The target is an MPN domain-containing protein from Staphylococcaceae.

Target sequence: MIDIPLDIDKPRERLMIYGADKLTNQELLSLIIGTGVRDESVYQVSENLLNQVDNIKDLRYLTLQELTQVKGIGDKKAATMLAVIELAQRMHTHSLEQRIKIKSPQCVADLLMERMRYFTQEHFIVLMLNTKNYVIHEQTIFIGSLNASIVHPREIFREAIKRSAANIIVVHIGMKN

Starting minibinder sequence: MTDEELMERARERAAERAERIAAEAPEPVELVVAEYRPRPGVAVVAVVASLNGGEFPPLGEEVRRYRVRR

The predicted pose of the binder on its target:
Amino acid sequence: MIDIPLDIDKPRERLMIYGADKLTNQELLSLIIGTGVRDESVYQVSENLLNQVDNIKDLRYLTLQELTQVKGIGDKKAATMLAVIELAQRMHTHSLEQRIKIKSPQCVADLLMERMRYFTQEHFIVLMLNTKNYVIHEQTIFIGSLNASIVHPREIFREAIKRSAANIIVVHIGMKN
Amino acid sequence: MTDEELMERARERAAERAERIAAEAPEPVELVVAEYRPRPGVAVVAVVASLNGGEFPPLGEEVRRYRVRR
């Protein structure tokens, strides 16, 4: 077992500094899987897993048997992966089956803060609502104050018109560092 | 930075964005600004623009309205 010192390129350290949204799929899987095996680093095990699917979303179709056939994944790691996949499916299904109705600024805050657990940076987000004030589209414009993306308001209105939005909400979330 | 300073900064940033959005709107829009502090250290400022005659969301007591001229 190689114990590597603190390094900015390590997935855990990168997550702590930059947030989970800056990590690759391989890095995220490496954190979840945790360790490699004798002949395969955790990075290689993660890559072997990703090579089983054409698209990251297809991980949800892997069975226990298929997972354990991946080099470096035994019963324990396969169970961990299945639990993570199931939890992700539940989060996704809840979102699709239950549109969020905006009833107050607190609803907006609750909706957005659940998704940004590790960040201490500002966020700028656009929500599009139907006539009943249900959220029908969400678009993150930027995170933090450094090198913010140029977002043309015409693009926001074009998307809103395309989706027949009745309202748009431009949300700024300020956080103490 | 105090929570009051944080909200003031959030207000300024939201106002800048609201002005840019309103200036580029294809029709004059009414903007409604709502503020909320979900917890210490966090400030939320929501700027709502009504399109297509929709009702504004229920935004609570601190709602400011203004029209943007083009």

All structures and binding outcomes here are computer predictions, not measurements.

## Positions 24 and 45

The first mutant puts aspartate in place of the binder's Glu24 and alanine in place of Val45. Predicted affinity is far lower. In the starting design, helix residue Glu24 forms a salt bridge with the target's Arg154, while strand residue Val45 makes a backbone hydrogen bond to the target's His172. Aspartate has less reach and alanine favors strands less, but the mutant cannot be placed reliably enough to test either explanation.

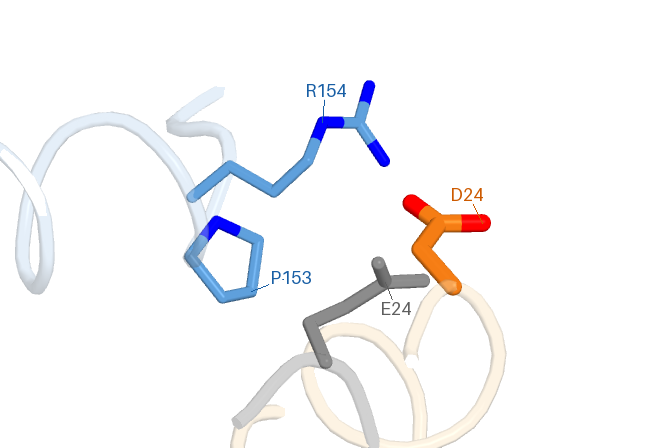
Aspartate in place of Glu24, overlaid on the earlier pose near the target's Pro153 and Arg154, with the old side chain gray, the new one orange and target residues blue. Dashes in these pictures mark polar contacts in a single prediction; some don't hold up in repeat predictions, and the text doesn't count them.

## Positions 36 and 47

Histidine in place of Tyr36 and isoleucine in place of Val47, both on strands, are together predicted to be advantageous. This becomes the running best. His36 still touches the target's Pro105 but gives up tyrosine's contacts with Gln106 and Ala109, and Ile47 keeps the backbone bond to the target's Val170. Neither explains the gain, though binder residues 42, 51 and 59 find new hydrophobic contacts.

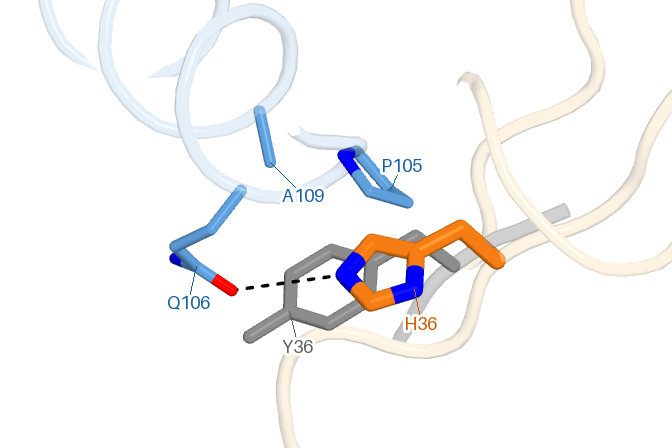
Histidine in place of Tyr36, with the target's Pro105, Gln106 and Ala109.

## Positions 25 and 49

Phenylalanine in place of Ala25 and leucine in place of Ala49 are predicted to strengthen binding, and both are carried forward. In the loop after the helix, Phe25 reaches the target's Ile168 as well as Phe157, while Leu49 preserves the backbone bond to Ile168. Larger nonpolar side chains probably cover this greasy patch better, although their contributions cannot be separated.

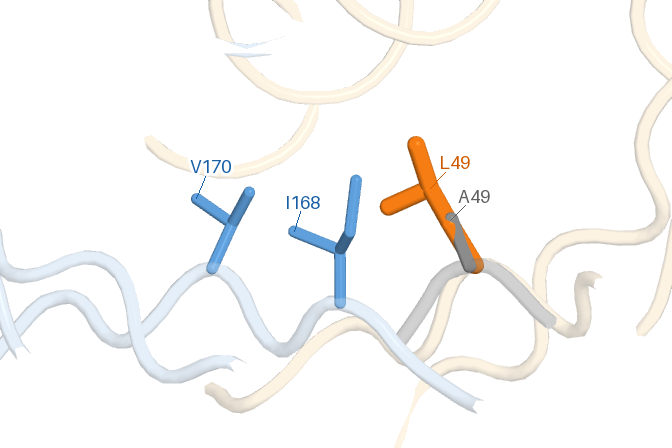
Leucine in place of Ala49, with the target's Ile168 and Val170.

## Positions 21 and 26

With glutamine in place of Ile21 and tyrosine in place of Pro26, the mutant scores far below the running best. Gln21 stays against the target's Pro153 and Ile156, even hydrogen bonding to the Pro153 backbone, but burying an amide among nonpolar residues may be costly. Tyr26 loses proline's contact with the target's Phe157 and may also loosen the loop.

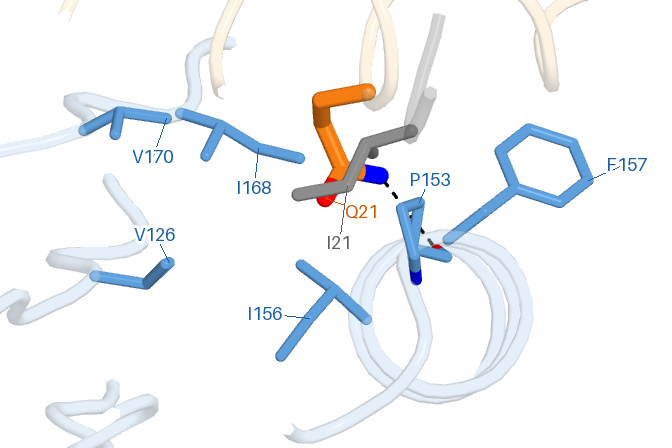
Glutamine in place of Ile21, with the target's Pro153, Ile156 and Phe157.

## Positions 44, 47 and 56

Next come leucine in place of Val44, valine in place of Ile47 and glutamine in place of Phe56. The combination is predicted to be beneficial and becomes the running best. Val44 touched the target's Ile173; leucine also reaches Val108, Ala109 and Val171, suggesting a better-filled hydrophobic pocket. The restored Val47 keeps its backbone bond, and Gln56 drops a marginal contact with the target's Asn133. Leu44 is the likeliest contributor, but it is not tested alone.

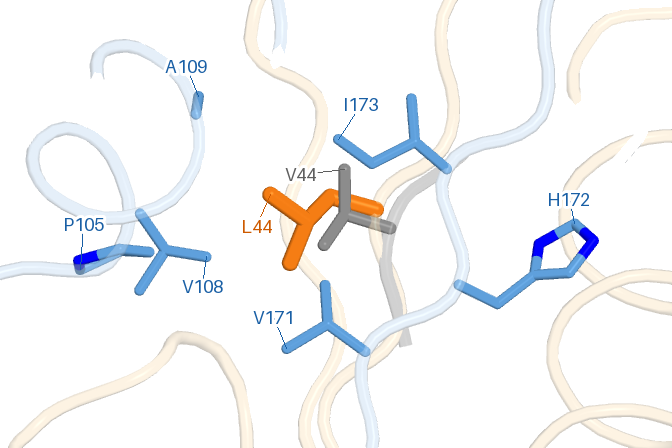
Leucine in place of Val44, with the target's Val108, Ala109, Val171 and Ile173.

## Positions 41 and 43

Aspartate in place of Gly41 and leucine in place of Ala43 are predicted to be neutral, so the running best stands. Their backbone bonds to the target's Lys176 and Gly174 survive, and they add contacts with Met175 and Lys176. Meanwhile, the binder's Leu6 loses touch with Gly174 and Met175, which may cancel any gain.

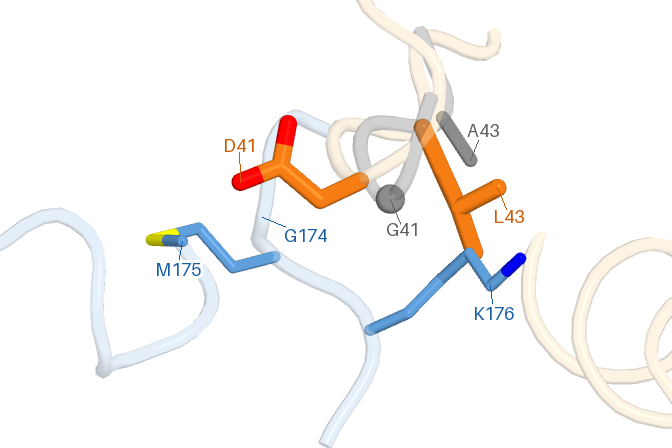
Leucine in place of Ala43 and aspartate in place of Gly41, with the target's Gly174, Met175 and Lys176.

## Positions 10 and 48

Predicted affinity is about the same with arginine in place of Ala10 and leucine in place of Val48, and neither is kept. Arg10 retains the helix's contact with the target's His172, reaches Lys176 and hydrogen bonds to the Met175 backbone. Leu48 meets the target's Asn167 as valine did. The binder's Leu6 is again dislodged, so this may be another even trade.

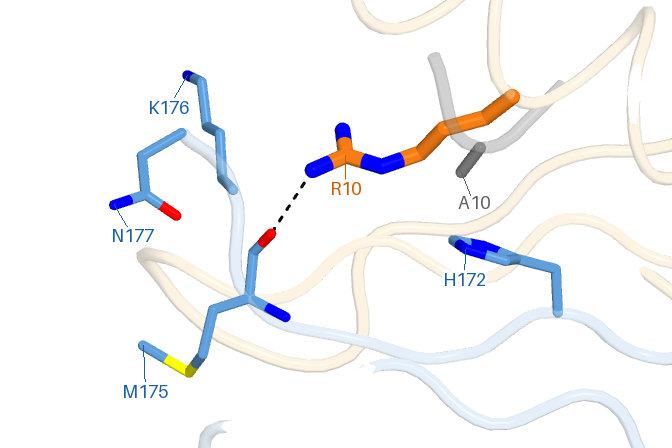
Arginine in place of Ala10, with the target's His172, Met175 and Lys176.

## Positions 24 and 45 again

Phenylalanine in place of Glu24 and threonine in place of Val45 are predicted to be tolerated, without displacing the running best. Phe24 gives up the salt bridge but still lies against the target's Pro153, Arg154 and Phe157, where its ring may compensate. Threonine, branched and strand-friendly like valine, keeps the backbone bond to the target's His172.

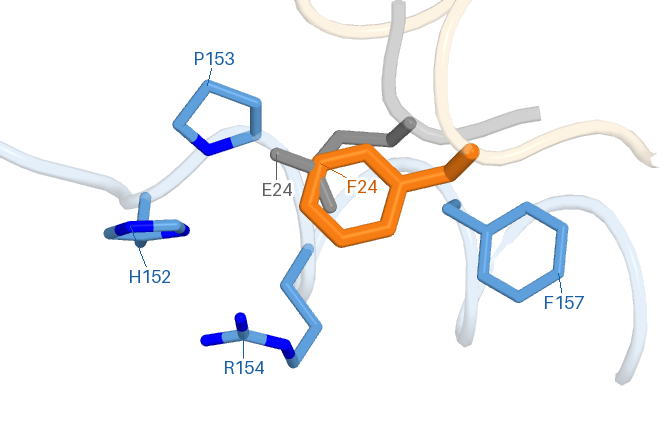
Phenylalanine in place of Glu24, with the target's Pro153, Arg154 and Phe157.

## Positions 44 and 59

Arginine in place of Leu44 and serine in place of Leu59 are predicted to be severely damaging. Arg44 reaches the target's Met116 but loses Val108 and Ile173, and brings a charge into nonpolar surroundings. In the loop, Ser59 loses leucine's contact with the target's Ile169. Both changes remove hydrophobic packing, which probably accounts for the drop.

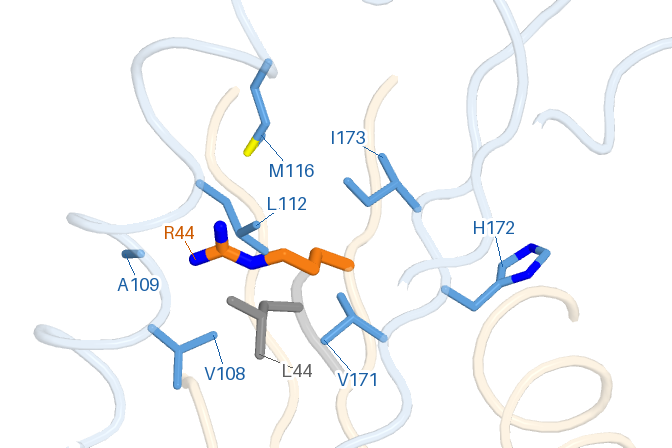
Arginine in place of Leu44, with the target's Val108, Ala109, Met116, Val171 and Ile173.

## Positions 36 and 38

A mutant with glutamine in place of both His36 and Pro38 scores below the running best. In the running best, His36 touches the target's Pro105 and hydrogen bonds to Gln106, while Pro38 rests on Ala109. Neither glutamine holds a lasting contact, suggesting that rings suit this target helix better than flexible polar chains.

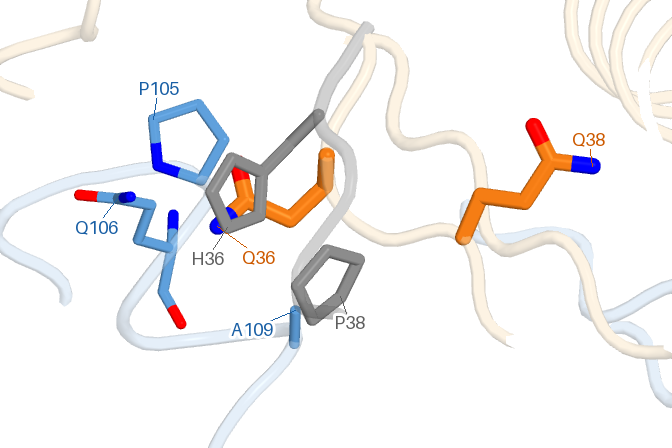
Glutamine in place of His36 and Pro38, with the target's Pro105, Gln106 and Ala109.

## Positions 25, 49 and 58

Here leucine goes in place of Phe25, valine in place of Leu49 and aspartate in place of Pro58. Predicted affinity is lower. Leu25 keeps the target's Phe157 but no longer reaches Ile168, though Val49 retains its backbone bond there. Asp58 swaps contact with the target's Lys103 for a backbone bond to Ser104. Thinner coverage around Ile168 is one plausible cause.

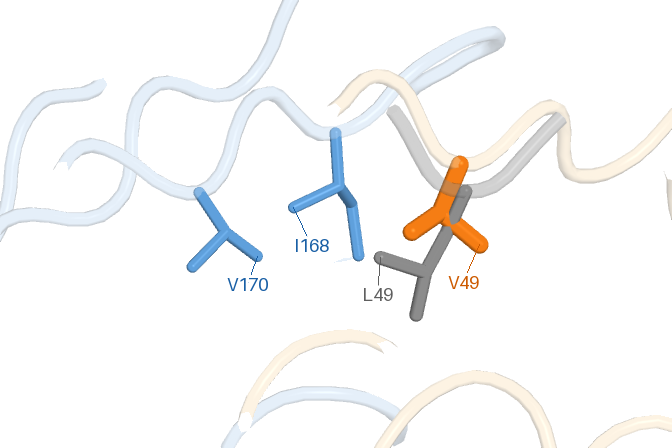
Valine in place of Leu49, with the target's Ile168 and Val170.

## Positions 6, 39 and 43

Phenylalanine in place of Leu6, with tryptophan in place of both Arg39 and Ala43, is predicted to be neutral and is not adopted. Trp39 settles on the target's Ala109 and Met113, where arginine only grazed Met113. Trp43 spreads along the target from His172 to Met175, while Phe6 leaves Gly174 and Met175 for Lys176. The added bulk may partly just take over surface that was already covered.

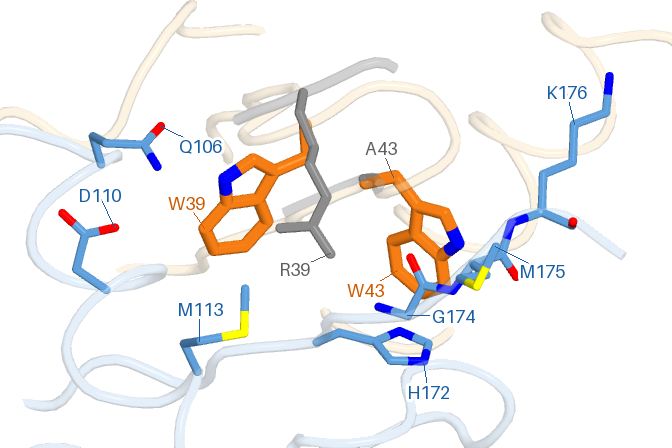
Tryptophan in place of Ala43 and Arg39, with the target's Met113, His172, Gly174 and Met175.

## Positions 10 and 21

Serine in place of Ala10 and valine in place of Ile21 are predicted to be tolerated, leaving the running best unchanged. Ser10 adds a hydrogen bond to the target's His172, and Val21 keeps isoleucine's contacts with the target's Pro153 and Ile156. Set beside the glutamine mutant, this suggests that nonpolar character matters more than exact size at position 21.

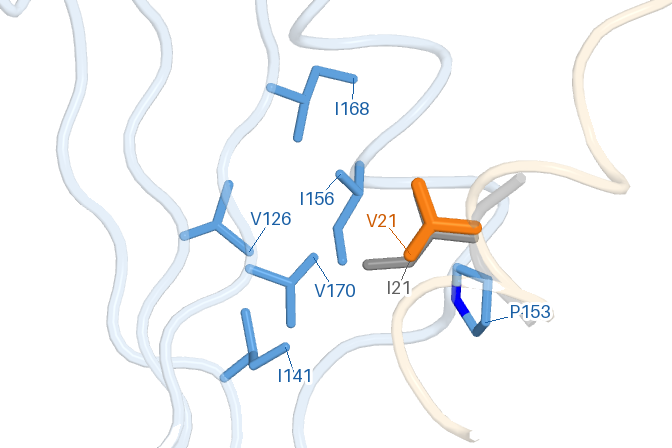
Valine in place of Ile21, with the target's Pro153 and Ile156.

## Positions 6 and 38

Isoleucine in place of Leu6 and arginine in place of Pro38 are predicted to weaken binding. Ile6 keeps the target's Gly174 and Met175 and adds Lys176. Arg38 leaves the target's Ala109 for Met113 and a salt bridge with Asp110, but the binder's Asp3 and Glu24 lose their own salt bridges. As in the earlier mutant at position 38, losing proline's rigidity may contribute.

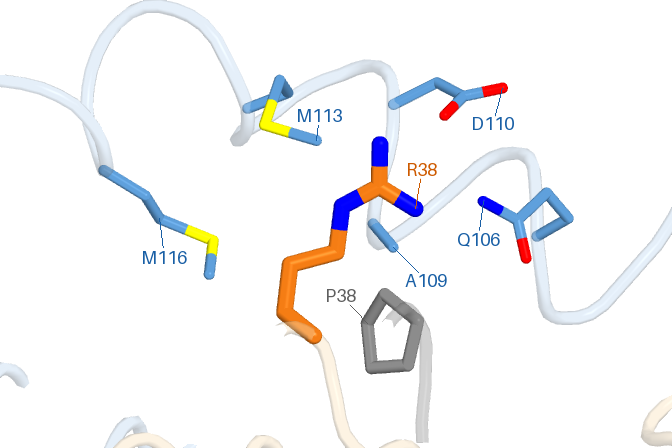
Arginine in place of Pro38, with the target's Ala109, Asp110 and Met113.

## Positions 14, 24 and 47

This mutant has isoleucine in place of Ala14, glycine in place of Glu24 and isoleucine in place of Val47. The set is predicted to be deleterious. Ile14 makes firmer contact with the target's Val170 and His172 and adds Val171, and Ile47 keeps its backbone bond. Gly24, however, loses the salt bridge and only brushes the target's Pro153 and Phe157. Since phenylalanine appears tolerated there, lost bulk or helix stability may matter more than charge.

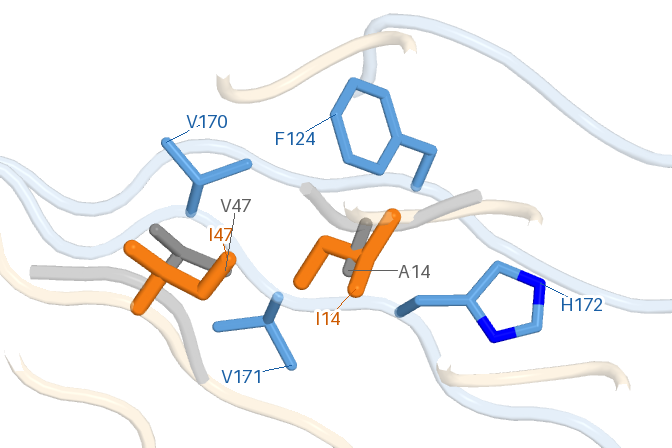
Isoleucine in place of Ala14 and Val47, with the target's Val170, Val171 and His172.

## Positions 41 and 49

With isoleucine in place of Gly41 and methionine in place of Leu49, predicted affinity falls. Met49 keeps its backbone bond to the target's Ile168 and gains side-chain contact there. Ile41 touches the target's Met175 but loses the backbone bond to Lys176 that glycine and aspartate both make. Its branched side chain may suit this loop poorly.

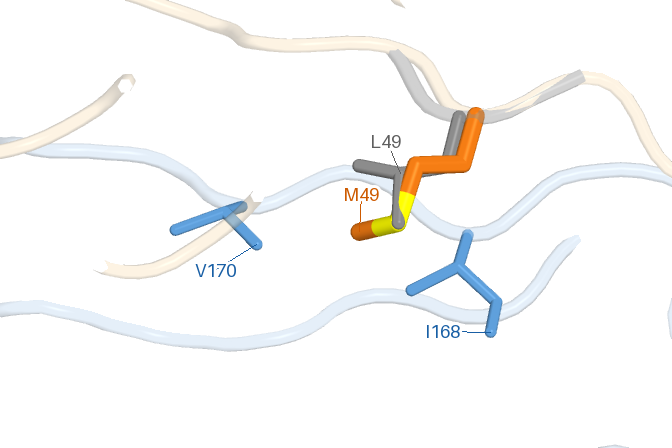
Methionine in place of Leu49, with the target's Ile168 and Val170.

## Positions 13 and 18

Asparagine in place of Arg13 and lysine in place of Ala18, both in the helix, score far below the running best. Asn13 touches the target's His172 but loses arginine's salt bridge to Glu122 and contact with Phe124. Lys18 loses alanine's contact with the target's Val170, where a long, charged chain probably fits badly.

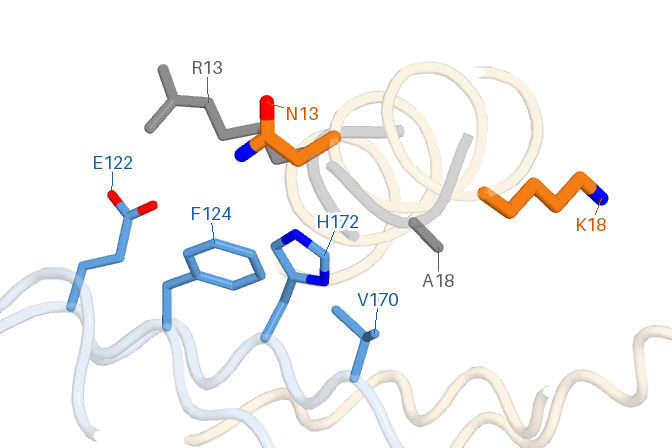
Asparagine in place of Arg13 and lysine in place of Ala18, with the target's Glu122, Phe124, Val170 and His172.

## What the target wants

The overall best is the fifth mutant, whose predicted binding is far stronger than the starting design's. It carries Phe25, His36, Leu44, Leu49 and Gln56.

Final sequence: MTDEELMERARERAAERAERIAAEFPEPVELVVAEHRPRPGVALVAVVLSLNGGEQPPLGEEVRRYRVRR

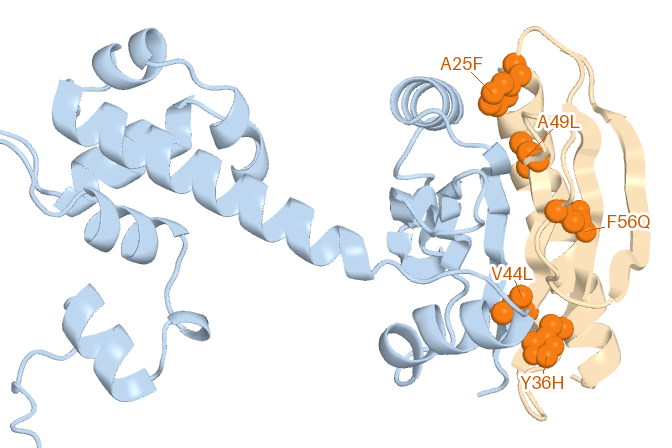
The final complex, with the target pale blue, the binder pale orange and side chains that differ from the start as orange spheres.

The predictions favor a binder whose residues 41 to 51 pair, backbone to backbone, with the target from Lys176 back to Ala166. Nonpolar side chains flank this seam: Leu44 by the target's Val108 and Ile173, Leu59 on Ile169, and Phe25 on Phe157 and Ile168, with leucine the preferred residue at 49. His36 and Pro38 suit the target helix starting at Pro105.

On the binder's helix, the favored pattern is Arg13 facing the target's Glu122, a small residue at 18, isoleucine or valine at 21, and glutamate or phenylalanine at 24. Because changes come in groups, these assignments remain inferences. The predictions argue against polar or charged residues at 18, 21, 44 and 59, shorter side chains at 13 and 24, and isoleucine at 41. Extra bulk at 10, 39 and 43 brings no predicted gain.